The target was the HTH-type transcriptional activator HxlR from Bacillota.

Target sequence: MGQRKESDNIRCPLEYGLKIFGSRWNARIICVLSAKEVLRYSELRKQIGNITDAVLAASLKSLIESEIVVRKSYDEVPPRVEYSLSEKGASVVPIIQSICKWSGIFYKL

Starting antibody Fv, numbered sequentially along each chain: VH: DVQLQESGPSLVKPSQTLSLTCSVTGDIVRSSAWSWIRKFPGNRLEYMGFVLERGKTIYNPSLKSRISITRDTSKNQYYLDLNSVTTEDTATYYCANGRGTYWGQGTLVTVSA VL: DIVLTQSPATLSVTPGNSVSLSCRASQSIGLYLHWYQQKSHESPRLLIKYAEIRASGIPSRFSGSGSGTDFTLSINSVETEDFGMYFCQQKYGETSTFGGGTKLEIK

Predicted structure:
Amino acid sequence: MGQRKESDNIRCPLEYGLKIFGSRWNARIICVLSAKEVLRYSELRKQIGNITDAVLAASLKSLIESEIVVRKSYDEVPPRVEYSLSEKGASVVPIIQSICKWSGIFYKL
Amino acid sequence: DVQLQESGPSLVKPSQTLSLTCSVTGDIVRSSAWSWIRKFPGNRLEYMGFVLERGKTIYNPSLKSRISITRDTSKNQYYLDLNSVTTEDTATYYCANGRGTYWGQGTLVTVSA
Amino acid sequence: DIVLTQSPATLSVTPGNSVSLSCRASQSIGLYLHWYQQKSHESPRLLIKYAEIRASGIPSRFSGSGSGTDFTLSINSVETEDFGMYFCQQKYGETSTFGGGTKLEIK
Repeated sequence: MGQRKESDNIRCPLEYGLKIFGSRWNARIICVLSAKEVLRYSELRKQIGNITDAVLAASLKSLIESEIVVRKSYDEVPPRVEYSLSEKGASVVPIIQSICKWSGIFYKL
Repeated sequence: DVQLQESGPSLVKPSQTLSLTCSVTGDIVRSSAWSWIRKFPGNRLEYMGFVLERGKTIYNPSLKSRISITRDTSKNQYYLDLNSVTTEDTATYYCANGRGTYWGQGTLVTVSA
Repeated sequence: DIVLTQSPATLSVTPGNSVSLSCRASQSIGLYLHWYQQKSHESPRLLIKYAEIRASGIPSRFSGSGSGTDFTLSINSVETEDFGMYFCQQKYGETSTFGGGTKLEIK
């Protein structure tokens, strides 16, 4: 799915939401950062588990481009880089909570 | 390790502009959302507004266009300007991050002739 | 404006007992409701975010519940350090608002 064409002016807010948290990795990153607030890359990878660096890097890049995750770099030697949720990213948490509540009825998790 | 501190005058005359500074350490001002909240005598809290990570501001409509929240990313500070104050603006003013997890200690501003 | 009505205005309790504080919204706000504690001469402290999630470092005796218009903050086995003001805050609307507060005091 590449570019939107000019003749396709229909906008579907659901598709935008699914782009952001329709990936299980994106949803897991949002949940971990909501719980831990601020993490470095290696801490985030450890908290998620069973994720490759390639997948985590791609997911973080996508979430940063969507302004859900903020990457903060501090002037230190070596530089300290941290990841956290933006205000936009934090506002997704209740949506994920609702999905979890619904799913729990059927999966008995 | 994130710390916020309000600074500014404790006394302002009616019709003047109240100007406060929030100094931030342990976080990067341009990378977070920041807010101003005030507590009136009688323990009523009012959310005044905030600035988002991209610089968009959202203000309490009751403050109409009297309020301005700005940032200086080079000083790692953000600011409150409240124009045309009256005695009804007497309150303790707090700066806080957008999520409300870090707050300044608060500064009492009295508006009195 | 979304109005948050907190009740009771004052709640007297003996340490060790449990209490529930109410916050009612003038319209549905989903789960976009937060709870704060403010003790005398201190800044507000975030207790519960998004109706039911404890903020970092908050003891497990604090819990939140509710959705839509009716929300509850529960404190199991109140400790002497818990006395003070409690506020709810909505972040559903474009502008945020606070409730009027409940004072928790020693009986």

All structures and binding changes were computed, not measured in the lab.

## Design 1: L:p.Ser56Ala

With L:p.Ser56Ala, predicted association with the target seemed to hold. (L: and H: mark the antibody's light and heavy chains; target residues have no prefix.) In CDR-L2, L:Ser56 only grazed the target loop residue Glu37, and alanine did the same. The hydroxyl apparently contributed little, and the starting design was kept.

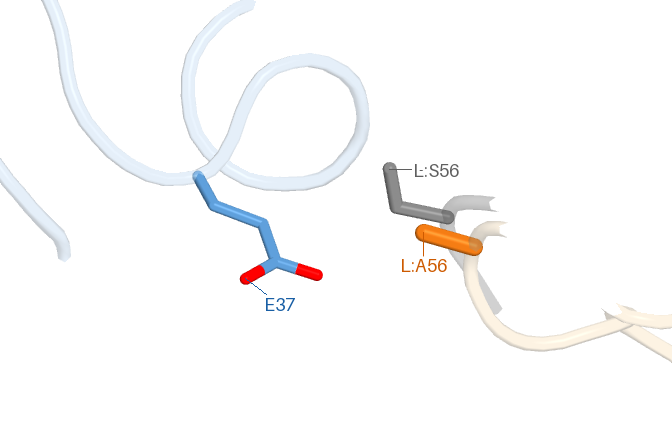
L:p.Ser56Ala beside Glu37, with the old side chain in gray, the new one in orange and the target in blue. These views use one predicted model apiece and draw its polar contacts as dashes; a bond that most other predictions lack is treated as absent in the text.

## Design 2: H:p.Ile28Glu

The mutation H:p.Ile28Glu was predicted to compromise binding. In CDR-H1, H:Ile28 rested against Tyr74 on a target strand, whereas glutamate could not be placed reliably. A branched hydrocarbon suits the face of an aromatic ring, and a carboxylate, which prefers water, was probably a poor substitute. Isoleucine stayed.

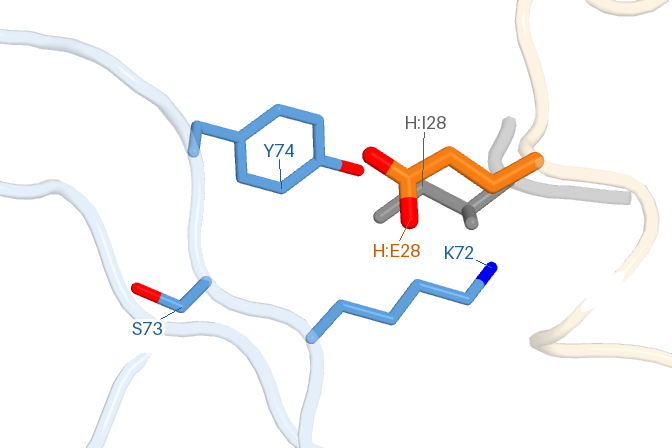
H:p.Ile28Glu with target residues Lys72, Ser73 and Tyr74.

## Design 3: H:p.Ser31Leu

For H:p.Ser31Leu, computed affinity fell in the improved class. Both side chains at this CDR-H1 position lay against Lys72, so no new partner explained the gain. Lysine has a long hydrocarbon stem beneath its charge, however, and leucine may have covered it better than the small, polar serine. This became the best design so far.

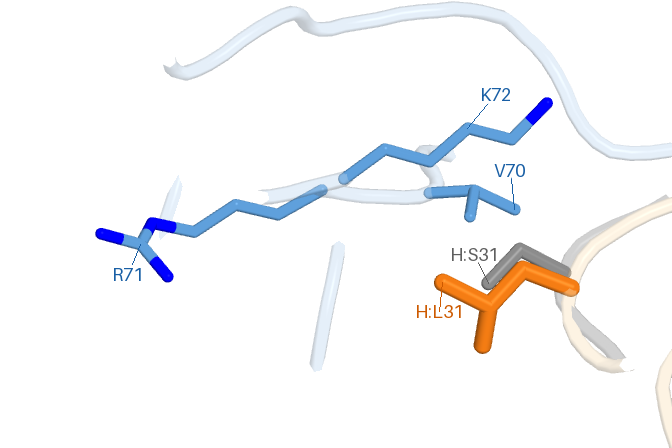
H:p.Ser31Leu beside target residues Val70, Arg71 and Lys72.

## Design 4: H:p.Leu31Asp

In silico, the affinity of the H:p.Leu31Asp variant declined relative to the best design so far. Aspartate still touched Lys72 and also reached Val70, but it formed no salt bridge with the lysine. Together with the serine result, this suggested that the position rewarded nonpolar contact, even beside a positively charged residue. Leucine was retained.

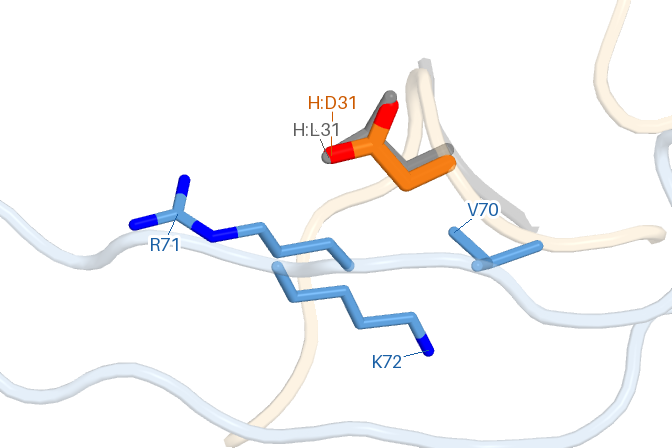
H:p.Leu31Asp with target residues Val70, Arg71 and Lys72.

## Design 5: H:p.Arg99His

H:p.Arg99His amounted to an upgrade in predicted binding. In CDR-H3, arginine had leaned on Leu85 and hydrogen-bonded to its backbone. Histidine kept that bond, settled against Glu87 and hydrogen-bonded to it through both backbone and side chain. Its compact ring probably fitted these neighboring partners better than the long arginine did.

Elsewhere, Glu37 gained a salt bridge with L:Lys49 and a hydrogen bond from the backbone of L:Ser56, and a close approach between the negative charges of H:Glu53 and Glu87 disappeared. These shifts may also have helped. The mutation was carried forward with H:Leu31.

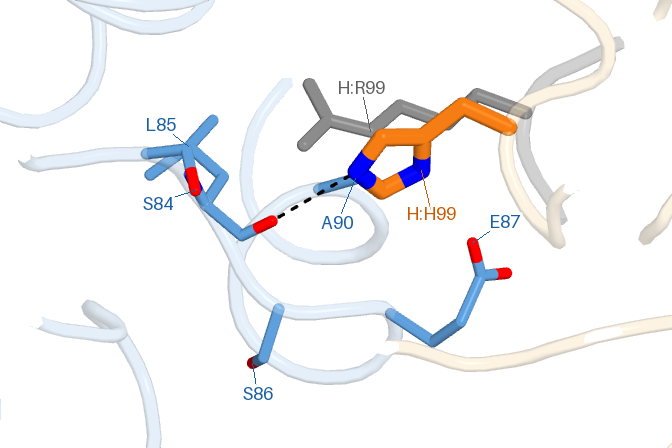
H:p.Arg99His among target residues including Leu85, Ser86 and Glu87.

## Design 6: L:p.Leu31Glu

The prediction for L:p.Leu31Glu read as no real difference in affinity. This CDR-L1 leucine lay along Pro94, Gln97 and Lys101 on a target helix. Glutamate exchanged those contacts for a salt bridge with Lys101, apparently an even trade. The mutation was not adopted.

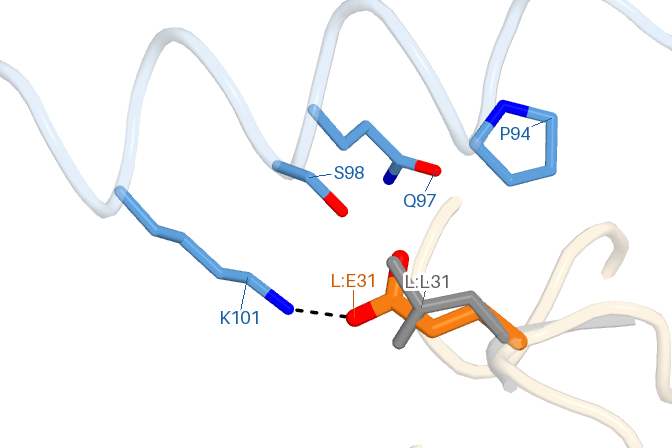
L:p.Leu31Glu with target residues Pro94, Gln97, Ser98 and Lys101.

## Design 7: H:p.Ala33Tyr

With H:p.Ala33Tyr, modelled association seemed to deteriorate. The CDR-H1 alanine sat against Glu87, and tyrosine extended the contact to Ser86. Although H:His99 now touched Leu85, it lost its hydrogen bonds to Glu87, and H:Glu53 no longer nestled against that glutamate. The bulky ring probably crowded a well-arranged site, so alanine stayed.

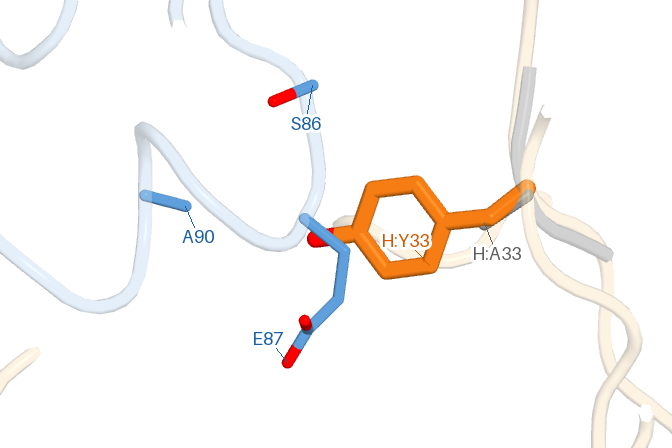
H:p.Ala33Tyr beside target residues Ser86, Glu87 and Ala90.

## Design 8: L:p.Tyr50Arg

Making L:p.Tyr50Arg was predicted to weaken binding. The CDR-L2 tyrosine covered Ala90, Val93 and Pro94, hydrogen-bonded to the backbone of Ala90 and used its own backbone to bond with Gln97. Arginine kept contact with Val93 and Pro94 and found a hydrogen bond to Ser34, but gave up the rest. This largely nonpolar helix face seemed to prefer a ring to a flexible, charged chain. The mutation was dropped.

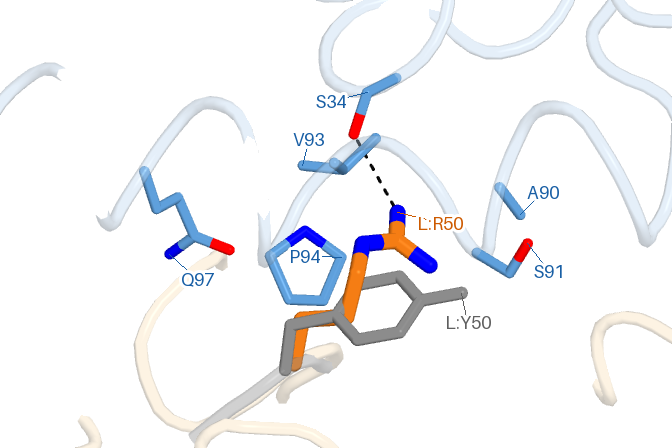
L:p.Tyr50Arg with target residues including Ser34, Ala90, Val93 and Pro94.

## Design 9: H:p.Leu52Ser

Predicted affinity for H:p.Leu52Ser was classed as unaltered. The CDR-H2 leucine touched Glu87, while serine made no lasting contact with the target. The leucine's contact therefore seemed dispensable, a reminder that a residue can sit at an interface without contributing much. The best design so far remained as it was.

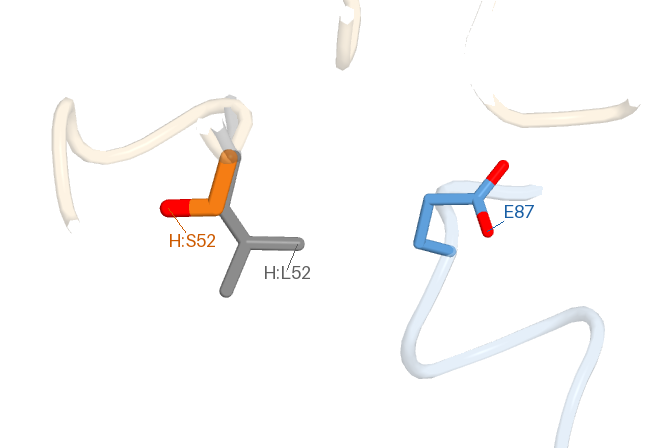
H:p.Leu52Ser near target residue Glu87.

## Design 10: H:p.Thr101His

The computed affinity of the H:p.Thr101His variant was on par with the best design so far. In CDR-H3, threonine hardly reached Glu37, whereas histidine lay against it and formed a hydrogen bond. That bond may only have repaid the cost of displacing water from the two polar groups. Threonine was kept.

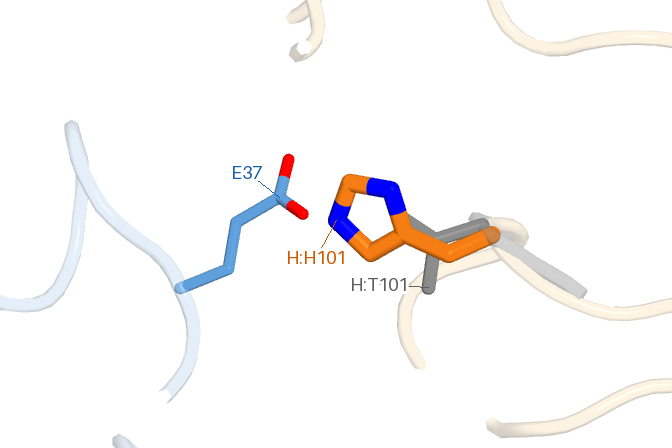
H:p.Thr101His beside target residue Glu37.

## Design 11: L:p.Tyr32Leu

L:p.Tyr32Leu came out as a downgrade to modelled binding. The CDR-L1 tyrosine pressed against Ser91 and Pro94 and hydrogen-bonded to the Ser91 backbone. Leucine, shorter and without a hydroxyl, kept only the Pro94 contact. A new bond from the backbone of H:Gly26 to Tyr74 apparently did not compensate, and L:Tyr32 was retained.

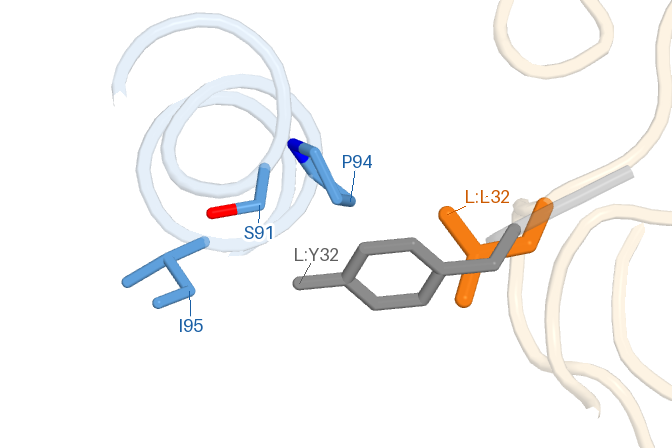
L:p.Tyr32Leu with target residues Ser91, Pro94 and Ile95.

## Design 12: H:p.His99Asn

For H:p.His99Asn, the prediction pointed to a loss in affinity. Asparagine preserved the hydrogen bond from its own backbone to Glu87, but none of histidine's side-chain interactions with Leu85 or Glu87. Since both arginine and asparagine fared worse, the ring's particular reach and shape probably mattered more than polarity alone. Histidine stayed.

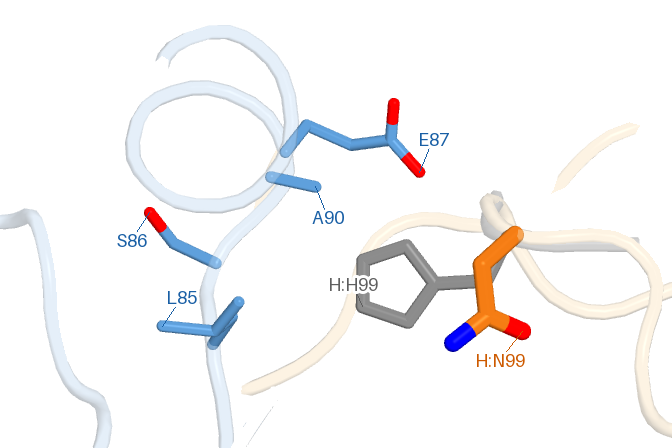
H:p.His99Asn among target residues Leu85, Ser86, Glu87 and Ala90.

## Design 13: L:p.Tyr50Trp

With L:p.Tyr50Trp, predicted association seemed to improve. Tryptophan still covered Ala90, Val93 and Pro94, added Ser91 and kept the backbone hydrogen bond to Gln97. Tyrosine's bond to Ala90 was lost, as were the links from L:Lys49 and L:Ser56 to Glu37.

Broader aromatic coverage of the helix probably outweighed those polar losses, consistent with the poor showing of arginine here. The mutation joined H:Leu31 and H:His99 in the best design so far.

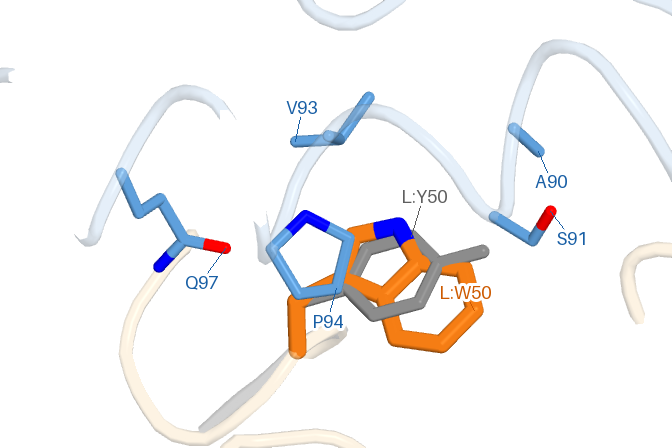
L:p.Tyr50Trp with target residues Ala90, Ser91, Val93, Pro94 and Gln97.

## Design 14: L:p.Gly93Tyr

Introducing L:p.Gly93Tyr left predicted binding essentially untouched. Neither residue at this CDR-L3 position engaged the target consistently, so the added ring seemed to have nothing to cover. The charge of H:Glu53 moved close to Glu87 again, with no evident net penalty. Glycine was kept.

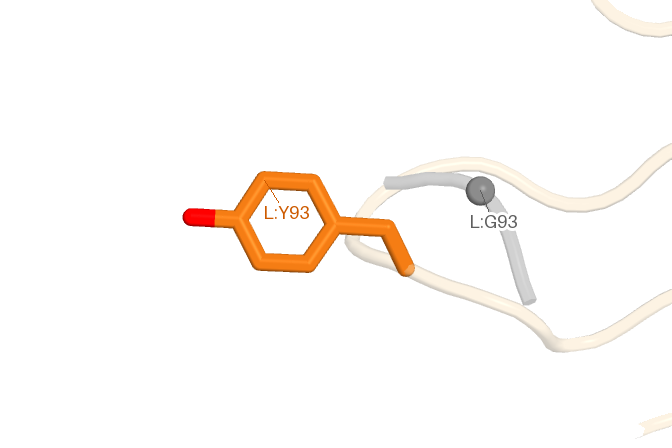
L:p.Gly93Tyr, with no target residue near enough to be drawn.

## Design 15: H:p.Glu53Leu

Computed affinity for H:p.Glu53Leu was classed as compromised. The CDR-H2 glutamate lay against Ser86 and Glu87 and hydrogen-bonded to the Glu87 backbone. Leucine lost all of this and merely brushed Val70, which H:Leu31 now contacted too. Although it sat beside another acidic residue, glutamate seemed to earn its place through that bond and its fit, and it was retained.

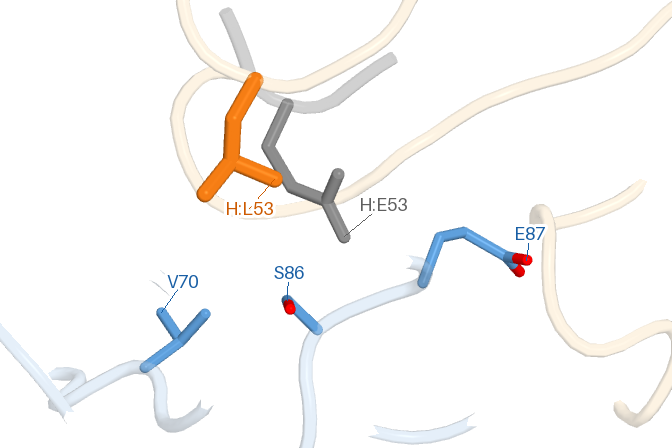
H:p.Glu53Leu with target residues Val70, Ser86 and Glu87.

## The final design

The best overall was design 13, carrying H:p.Ser31Leu/H:p.Arg99His/L:p.Tyr50Trp. It was predicted to bind far better than the starting antibody, and its interface was modelled with confidence.

Final sequence: VH: DVQLQESGPSLVKPSQTLSLTCSVTGDIVRLSAWSWIRKFPGNRLEYMGFVLERGKTIYNPSLKSRISITRDTSKNQYYLDLNSVTTEDTATYYCANGHGTYWGQGTLVTVSA VL: DIVLTQSPATLSVTPGNSVSLSCRASQSIGLYLHWYQQKSHESPRLLIKWAEIRASGIPSRFSGSGSGTDFTLSINSVETEDFGMYFCQQKYGETSTFGGGTKLEIK

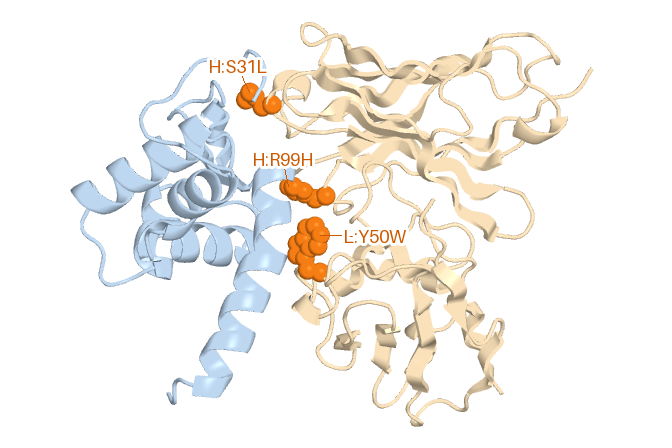
The final complex, with the target in pale blue, the antibody in pale orange and the side chains that differ from the start as orange spheres.

## What the predictions favored

On the target helix from Ala90 to Pro94, the predictions favored aromatic side chains: the broad ring of L:Trp50, and L:Tyr32 with its hydrogen bond to the Ser91 backbone. Around Leu85 to Glu87, they favored well-placed hydrogen bonds from H:His99 and H:Glu53, with a small residue such as H:Ala33 leaving them room. Along the strand bearing Lys72 and Tyr74, they favored the nonpolar H:Leu31 and H:Ile28.

Salt bridges from H:Asp27 to Lys72, H:Arg54 to Glu67, L:Glu52 to Lys101 and L:Lys91 to Glu87 were present at both start and finish, but their importance was not tested.

The changes to avoid, by these predictions, were acidic replacements for the nonpolar strand contacts, nonaromatic replacements for the rings on the helix, and mutations that crowded or removed the hydrogen bonds around Glu87. An extra polar bond to Glu37 or Lys101 brought no clear gain. What seemed to pay was a better-fitting side chain at a position already in contact with the target.